# Reading an antibody interface with a DUF1871 protein

An exposed tryptophan among glutamates poses a mixed chemical problem. A binder must cover an aromatic ring, accommodate negative charges that are costly to remove from water, and meet the polar backbone of the adjoining loop. This is the site presented by the target, a DUF1871 domain-containing protein from Bacteroidota. Every structure here is modelled, and every effect on binding comes from a calculation on the interface rather than an experiment.

Target sequence: MTFSEKKIYDAIDLILWEDWDPIGINDNENIRDEYQGYTPLIFRLKMQGADEVKISKYLFELAWENMGMTSDMEHCRFVAHKIFEI

The binder is an antibody Fv with a heavy chain (HC) and a light chain (LC), each numbered sequentially rather than by an antibody convention.

Starting design: VH: QVQLVQSGAEVKKPGSSVKVSCKASGGTPRSNNSHWVRQAPGQGLEYLGYINIVYGTTNYNEKFKGRVTITADKSTSTAYMELSSLRSEDTAVYYCARGAFIALEGTEDYWGQGTMVTVSS VL: DVVMTQSPLSLPVTLGQPASISCRSSQSIDDDDGNNELYWFQQRPGQSPRRLIYKISNRDSGVPDRFSGSGSGTDFTLKISRVEAEDVGVYYCMQRDGEKITFGQGTKLEIK

Modelled complex:
């Protein structure tokens, strides 16, 4: 992993915690690692050149499939835009 | 190799309840939602709802809301579907499934073998 | 609620010939939010269902390329280019809208 790729990875990791947070737990630093298992998946999607639509849908599906959470698609699009712009 | 193993067939009287179990073995499925689908004899598939076995979140098909309860024990990787106030039209094979209703990176679907529930007087 | 209507409900086919199964939804899926989630399932006699196609036209791993899905709006089709004996069973379309899941009534494919 290059230096630039690590910067992107760490940015995604932070966005998933601060902005995505589908369970609503980002005020508790004791469980900061809760979403870190998803970072590699989003990073791979980003590096494959996915657009905002694809990223937003992927975030929705991850929350539903892994956490049982139905997300607001407007929120997913907001998070996806931040990831796309990295 | 992941397998979903369901509890055995049940014969029930009208007005009673049934609880079907579904245990994941041979690995940890990537999907944490345990979905439940039924099929009356000679009929099509009908969706009941799901539980996320890790976080305990649920959603039920409105047709069954008030009669269906889906629970999980994450320590044993087992989900349970309970249907109350049974009627003859609840006679069906009940399936659990994981990964069937989502397509993240070609995720493989897993289905239990089915549990026949017969409701008769 | 969305109603999924399949036709035909019974489909006798000669081995080696094509088969086509139609699925119609009562409402168009709103594609602007990326939720056009139409699936096809196969259930062989005495077996649990198996997913064949996700997102209208994408074959699952291990599904033969003689299976293809197409469609848009309210009209969707599953095609089998050359029916084989192992294709006997019931085929279901299914729509997912968020966490709402609705199946078609099924099409029984049999060899005549």
């Amino acid at each position: 992993m290059t230096f630039s790729e690590k910067k992107i990875y760490d940015a995604i990791d932070l966005i998933l915690w601060e902005d995505w947070d589908p369970i609503g737990i980002n005020d508790n630093e004791n469980i900061r690692d809760e979403y870190q298992g998803y970072t590699p998946l989003i990073f791979r999607l980003k590096m494959q050149g996915a657009d905002e639509v694809k990223i937003s849908k992927y975030l929705f599906e991850l929350a539903w499939e892994n956490m049982g959470m139905t997300s607001d698609m407007e929120h997913c699009r907001f998070v996806a835009h931040k990831i796309f712009e990295i | 190799q992941v397998q979903l193993v369901q509890s055995g067939a049940e014969v029930k009287k009208p007005g009673s309840s049934v609880k079907v179990s579904c245990k994941a073995s041979g690995g940890t499925p990537r999907s944490n939602n345990s979905h439940w689908v039924r099929q009356a004899p000679g009929q099509g598939l009908e969706y009941l709802g799901y539980i996320n076995i890790v976080y305990g979140t649920t959603n039920y098909n409105e047709k069954f809301k008030g009669r269906v309860t889906i629970t999980a024990d994450k320590s044993t990787s087992t989900a349970y579907m309970e249907l109350s106030s049974l009627r003859s039209e609840d006679t069906a094979v009940y399936y659990c499934a994981r990964g069937a209703f989502i397509a993240l990176e070609g995720t493989e679907d897993y289905w239990g073998q089915g549990t026949m529930v017969t409701v008769s007087s | 609620d969305v109603v999924m209507t399949q036709s035909p409900l019974s489909l006798p086919v000669t081995l080696g010939q094509p088969a086509s199964i139609s699925c119609r939804s009562s409402q168009s899926i709103d594609d602007d939010d990326g939720n056009n989630e139409l699936y096809w399932f196969q259930q062989r006699p005495g077996q649990s269902p198996r997913r064949l196609i996700y997102k209208i036209s994408n074959r699952d791993s291990g599904v033969p390329d003689r299976f293809s899905g197409s469609g848009s709006g309210t009209d969707f089709t599953l095609k089998i280019s050359r029916v084989e004996a192992e294709d006997v069973g019931v085929y279901y379309c299914m729509q997912r809208d968020g966490e709402k899941i609705t199946f078609g009534q099924g099409t029984k494919l049999e060899i005549k």

At the start, both chains gather around a target helix bearing Glu61, Trp64 and Glu65. The first and third HC binding loops lie against this helix, while the second follows the target onward through Met67 and Gly68.

## HC histidine 35 to tyrosine

Mutating HC histidine 35 to tyrosine is predicted to be neutral. The histidine rests against target Trp64. Tyrosine keeps that contact and reaches target Glu65 with a hydrogen bond, but HC Ile102 loses its contact with target Glu61. The gain and loss may cancel, and histidine stays.

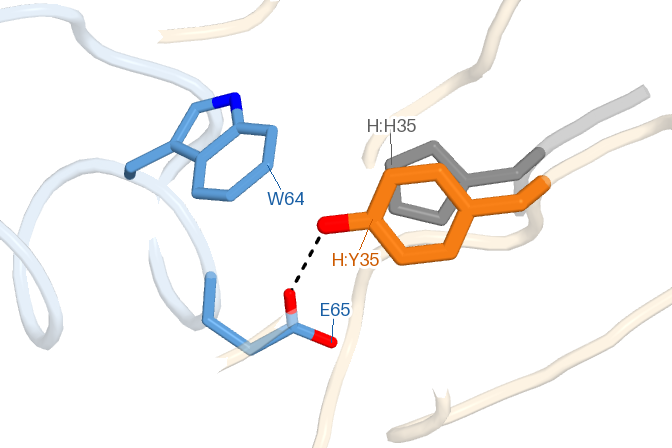
HC histidine 35 (gray) to tyrosine (orange), with target Trp64 and Glu65 in blue. Throughout, dashed lines are the polar contacts of just the one model drawn; some don't hold up in repeat predictions, and the text doesn't count them.

## LC glutamate 99 to aspartate

With LC glutamate 99 changed to aspartate, predicted affinity rises. Glutamate touches target Trp64 and hydrogen-bonds to target Thr70, whereas aspartate nestles against both without that bond. HC Asn33 also stops packing against target Glu65. The shorter acid may fit more comfortably, though the contacts do not clearly explain the gain. This candidate becomes the best design so far.

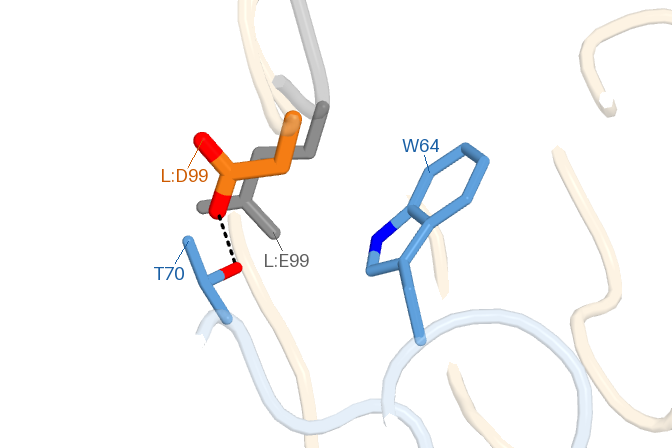
LC glutamate 99 to aspartate, beside target Trp64 and Thr70.

## HC asparagine 32 to aspartate and LC aspartate 99 to leucine

Changing HC asparagine 32 to aspartate and LC aspartate 99 to leucine is predicted to destabilize the complex greatly. HC Asn32 hydrogen-bonds to the target backbone at Glu65 and Asn66, and LC Asp99 sits against target Trp64 and Thr70. The candidate cannot be placed reliably, so its contacts are unknown. A new negative charge near target Glu65 could be responsible, as could the loss of polarity at LC position 99. Neither mutation is kept.

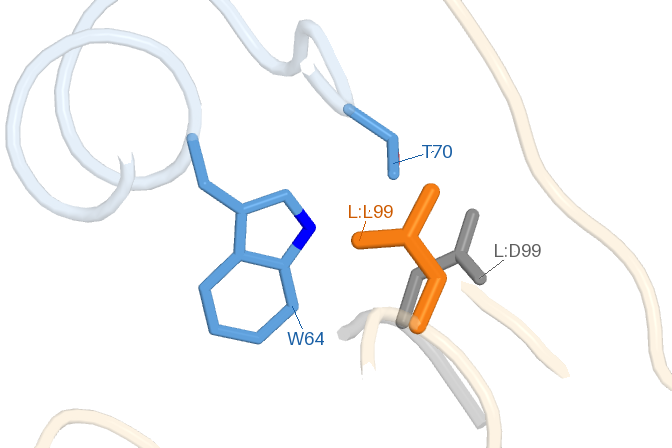
LC aspartate 99 to leucine, overlaid on the earlier design's pose near target Trp64 and Thr70.

## HC tyrosine 55 to leucine

The mutation of HC tyrosine 55 to leucine is expected to hurt badly. Tyrosine lays its ring against target Ile23, Asn66 and Met67 and hydrogen-bonds to target Glu34. No dependable binding geometry emerges for leucine, which is hydrophobic but lacks both the flat ring and the hydroxyl. Tyrosine is retained.

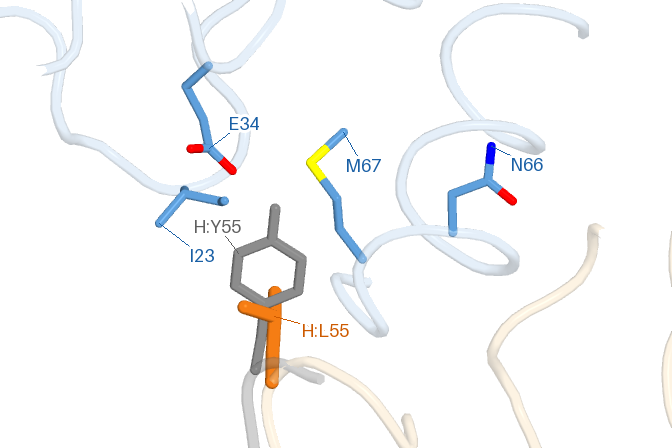
HC tyrosine 55 to leucine, with target Ile23, Glu34, Asn66 and Met67.

## HC asparagine 33 to phenylalanine and LC aspartate 30 to glutamate

A candidate combining HC asparagine 33 to phenylalanine with LC aspartate 30 to glutamate is far less likely to bind, by the model. HC Asn33 hydrogen-bonds to the backbone of target Trp64, while LC Asp30 has no consistent partner on the target. The new arrangement is uncertain. Phenylalanine is the likelier culprit, since its bulky side chain cannot make that bond, but the paired change leaves this unproven. Both mutations are dropped.

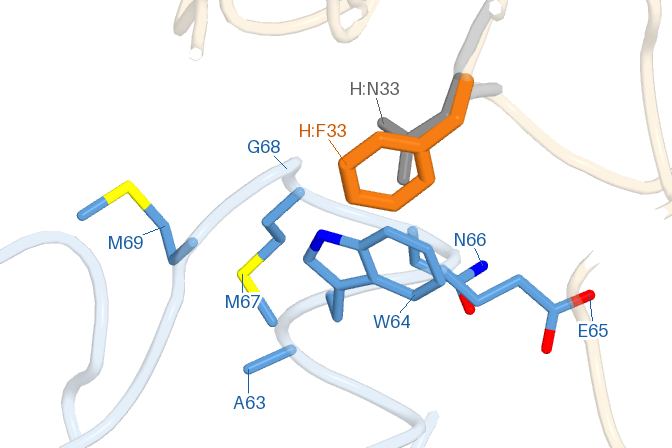
HC asparagine 33 to phenylalanine, superposed on the earlier design's pose beside target Ala63 through Met69.

## LC aspartate 33 to phenylalanine

Predicted affinity holds about steady on mutating LC aspartate 33 to phenylalanine. Although the aspartate forms a salt bridge with target Arg77 in the starting model, it only grazes target Val53 in the best design so far. Phenylalanine merely brushes target Val53, Lys57 and Arg77, probably burying too little surface to matter. Aspartate remains.

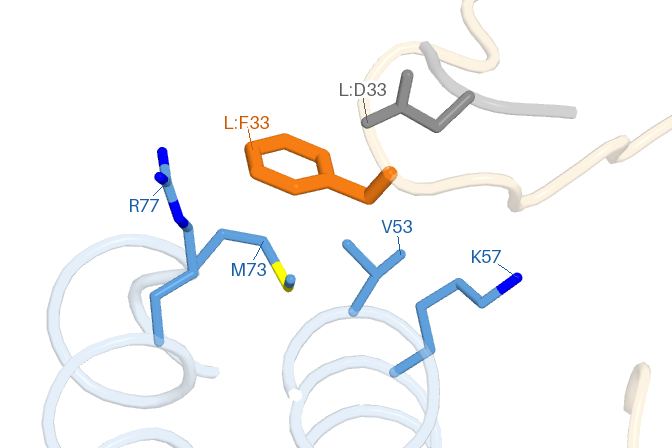
LC aspartate 33 to phenylalanine, with the old binder overlaid on the new pose near target Val53, Lys57, Met73 and Arg77.

## HC asparagine 33 to leucine and LC aspartate 33 to serine

When HC asparagine 33 to leucine accompanies LC aspartate 33 to serine, predicted affinity falls steeply. The model gives no trustworthy placement. The LC aspartate has only a glancing contact to lose, whereas leucine, though close to asparagine in size, cannot reproduce its side-chain hydrogen bonding. Both candidates altering HC Asn33 thus suggest that its bond to the target Trp64 backbone matters, although neither isolates it. The pair is set aside.

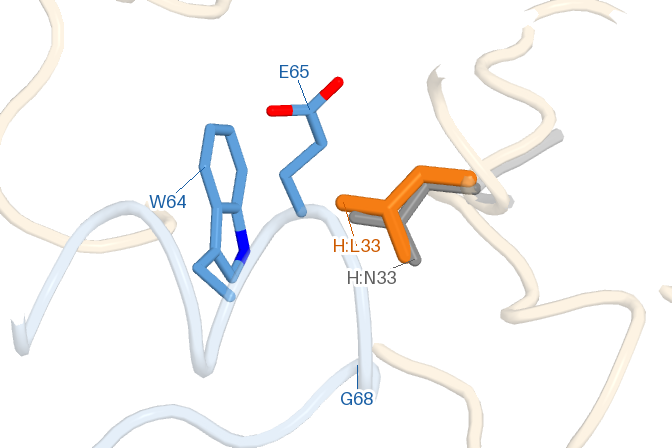
HC asparagine 33 to leucine, with target Trp64, Glu65 and Gly68.

## HC tyrosine 55 to valine

Mutating HC tyrosine 55 to valine is predicted to be strongly deleterious. The candidate's contacts cannot be assigned with confidence, but valine is probably too short to span target Ile23 and Met67, and its side chain cannot hydrogen-bond to target Glu34. Together with leucine, it suggests that hydrophobicity alone is insufficient here, without separating the roles of ring and hydroxyl. Tyrosine stays.

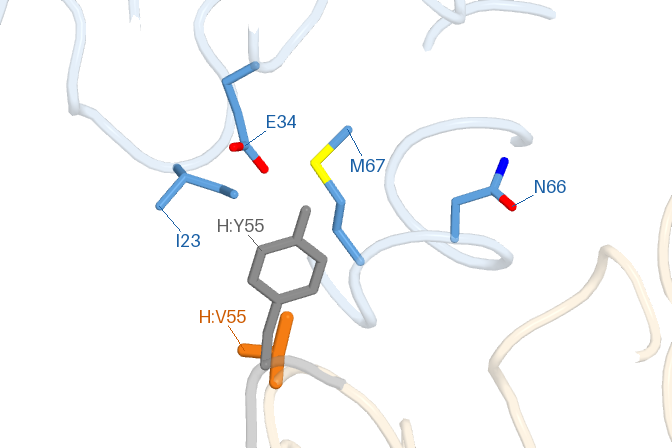
HC tyrosine 55 to valine, near target Ile23, Glu34, Asn66 and Met67.

## HC leucine 104 to arginine and LC aspartate 32 to glutamate

Together, HC leucine 104 to arginine and LC aspartate 32 to glutamate are expected to make little difference. Leucine lies against target Tyr58 and Glu61. Arginine keeps the tyrosine contact and forms salt bridges with target Glu61 and Glu65, while neither acid at LC position 32 engages the target steadily. The cost of stripping water from the charges may offset the new attraction. Neither mutation is carried forward.

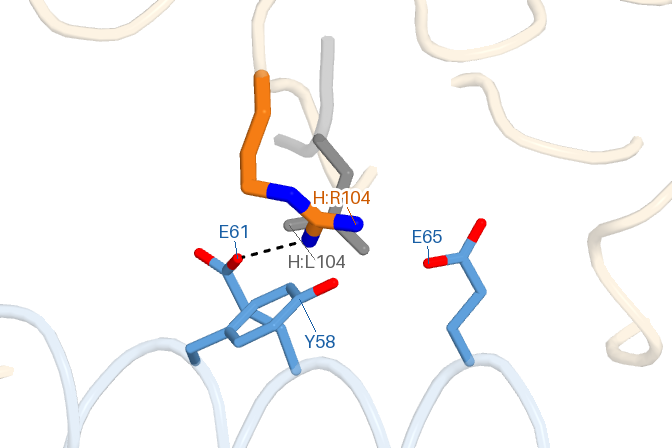
HC leucine 104 to arginine, with target Tyr58, Glu61 and Glu65.

## HC tyrosine 50 to histidine and LC aspartate 32 to serine

Pairing HC tyrosine 50 to histidine with LC aspartate 32 to serine is predicted to destabilize the complex severely. HC Tyr50 both presses against and hydrogen-bonds to target Trp64, and also bonds to the backbone of target Gly68. The candidate has no reliable bound structure. Since LC Asp32 makes no lasting target contact, histidine's shorter reach is the more plausible cause. Both mutations are discarded.

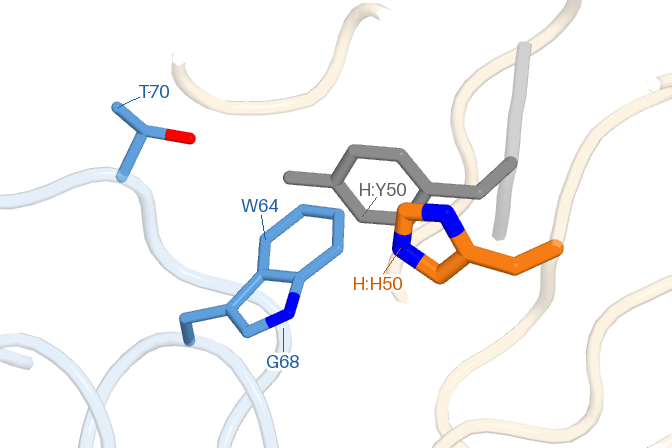
HC tyrosine 50 to histidine, beside target Trp64, Gly68 and Thr70.

## LC arginine 96 to tyrosine

Predicted affinity falls with the mutation of LC arginine 96 to tyrosine. Arginine pairs with the charge of target Glu61 while lying against target Trp64. Tyrosine contacts target Phe60 and Trp64 but gives up the salt bridge. LC Lys55 takes over that pairing, and LC Asp99 loses its packing with target Trp64 and Thr70. The added aromatic contact apparently does not repay this rearrangement, so arginine stays.

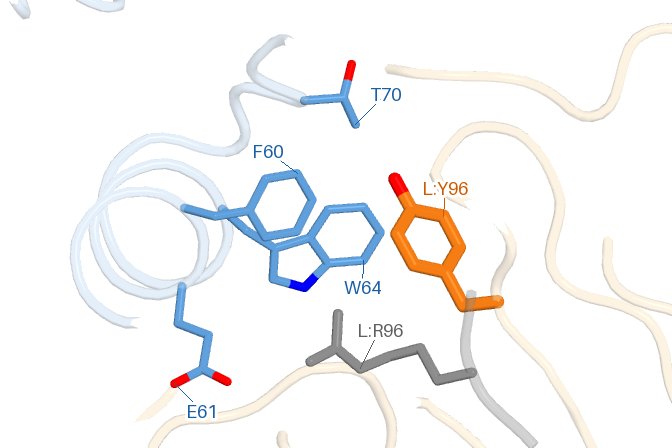
LC arginine 96 to tyrosine, with target Phe60, Glu61, Trp64 and Thr70.

## LC asparagine 35 to aspartate

Changing LC asparagine 35 to aspartate leaves the antibody about as likely to bind, by the model. Asparagine skims target Lys57, whereas aspartate settles against it and forms a salt bridge. Water may screen this pair, or the nearby LC acids may make another negative charge costly. The mutation is not kept.

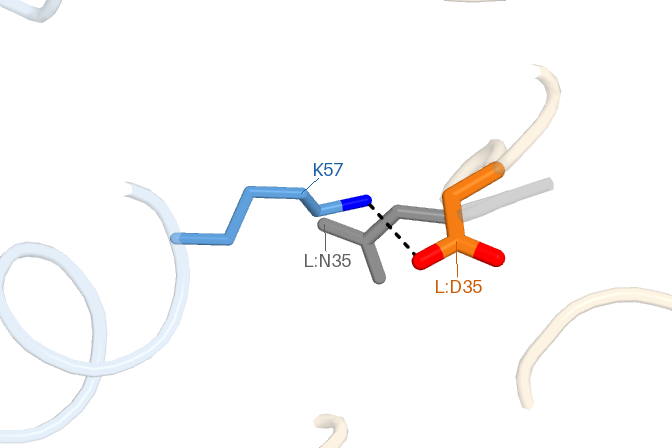
LC asparagine 35 to aspartate, next to target Lys57.

## HC arginine 30 to threonine and HC isoleucine 102 to glycine

Combining HC arginine 30 to threonine with HC isoleucine 102 to glycine is predicted to stabilize the complex greatly. The arginine only brushes target Glu65, and threonine makes no persistent contact. The isoleucine lies across target Glu61, Trp64 and Glu65, whereas glycine hydrogen-bonds to that last glutamate through its backbone.

Other residues also engage. HC Ala103 meets target Glu61, HC Leu104 reaches target Glu65, and the LC Asp31 backbone bonds to target Lys57. Removing a branched side chain may let the loop settle closer to the helix, although neither mutation can be credited alone. Both join LC Asp99 in the best design so far.

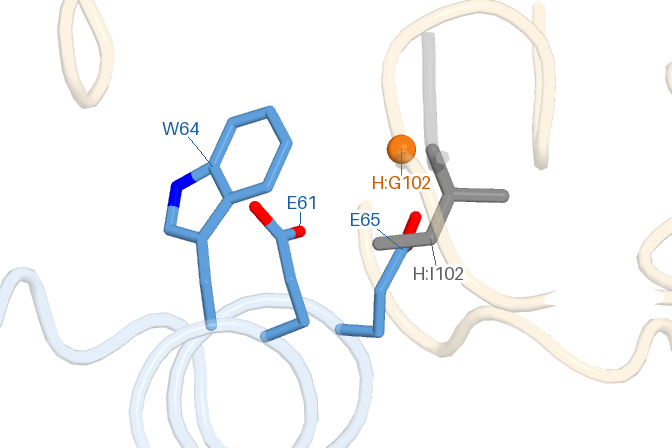
HC isoleucine 102 to glycine, with target Glu61, Trp64 and Glu65.

## HC asparagine 52 to isoleucine

On mutating HC asparagine 52 to isoleucine, predicted affinity falls sharply. Asparagine hydrogen-bonds to the backbone of target Asn66 and touches target Met67 and Gly68. Isoleucine contacts the same residues without the bond. The hydrogen bonds from HC Thr57 to the target Met67 backbone and from LC Asp31 to target Lys57 also disappear, while LC Asp33 gains contact with target Met73. Covering polar backbone without supplying a partner probably explains the penalty. Asparagine is retained.

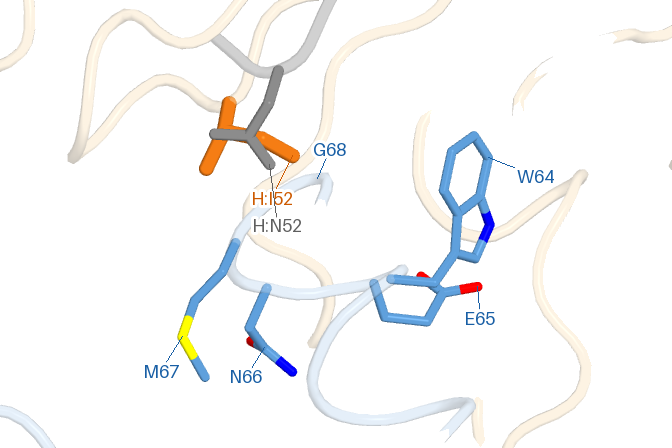
HC asparagine 52 to isoleucine, along target Trp64 through Gly68.

## LC glutamate 37 to leucine

The mutation of LC glutamate 37 to leucine is predicted to be beneficial. The glutamate holds a negative charge close to target Glu61. Leucine hardly contacts that residue, so the gain probably reflects relief of repulsion more than new packing. This candidate becomes the best design so far.

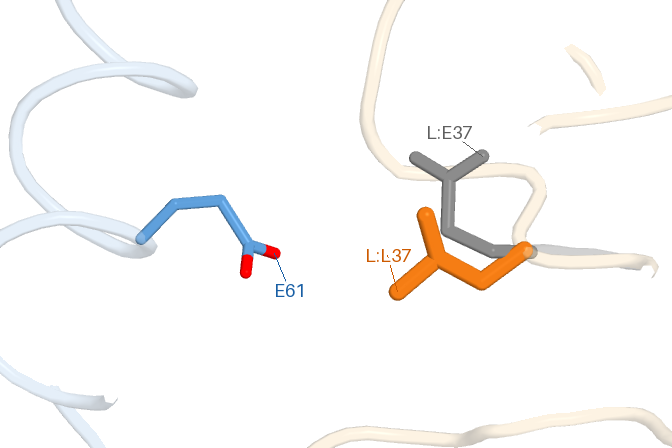
LC glutamate 37 to leucine, beside target Glu61.

## The resulting design

The best design overall carries HC arginine 30 to threonine, HC isoleucine 102 to glycine, LC glutamate 37 to leucine and LC glutamate 99 to aspartate. Its predicted affinity is far above that of the start, and its interface is modelled with confidence.

Final design: VH: QVQLVQSGAEVKKPGSSVKVSCKASGGTPTSNNSHWVRQAPGQGLEYLGYINIVYGTTNYNEKFKGRVTITADKSTSTAYMELSSLRSEDTAVYYCARGAFGALEGTEDYWGQGTMVTVSS VL: DVVMTQSPLSLPVTLGQPASISCRSSQSIDDDDGNNLLYWFQQRPGQSPRRLIYKISNRDSGVPDRFSGSGSGTDFTLKISRVEAEDVGVYYCMQRDGDKITFGQGTKLEIK

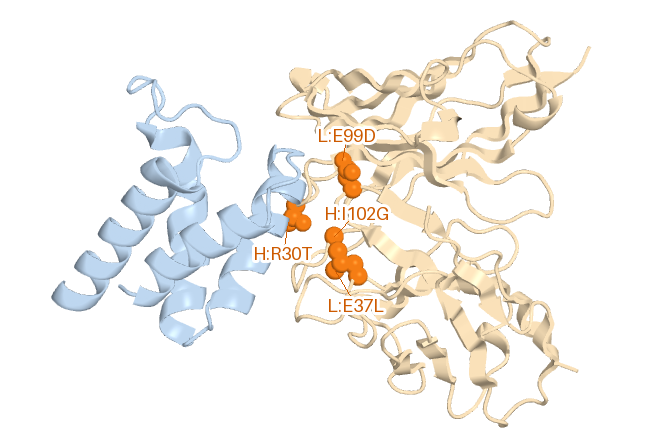
The whole final complex, with the target pale blue, the binder pale orange and side chains that differ from the start as orange spheres.

## What this target wants from a binder

The predictions favor polar partners for the target backbone from Trp64 to Gly68, supplied by HC Asn32, Asn33, Tyr50, Asn52 and Thr57. The evidence is clearest for HC Asn52, which is mutated on its own. They also favor tyrosine at HC position 55, where it joins hydrophobic packing to a hydrogen bond with target Glu34.

Around target Trp64, the preferred model places HC His35 and Tyr50, the short acid LC Asp99, and LC Arg96, which also pairs with target Glu61. Along the acidic face of the helix, it has an uncharged residue at LC position 37 and glycine at HC position 102, the latter assessed only alongside HC Thr30. HC Ala103 and Leu104 provide the packing there.

The predictions argue against replacing backbone-binding amides with hydrophobic groups, trading HC Tyr55 for an aliphatic residue, or placing an acid beside target Glu61. Extra salt bridges from HC position 104 or LC position 35 bring no clear predicted gain, so a new contact has to be weighed against what it costs to form.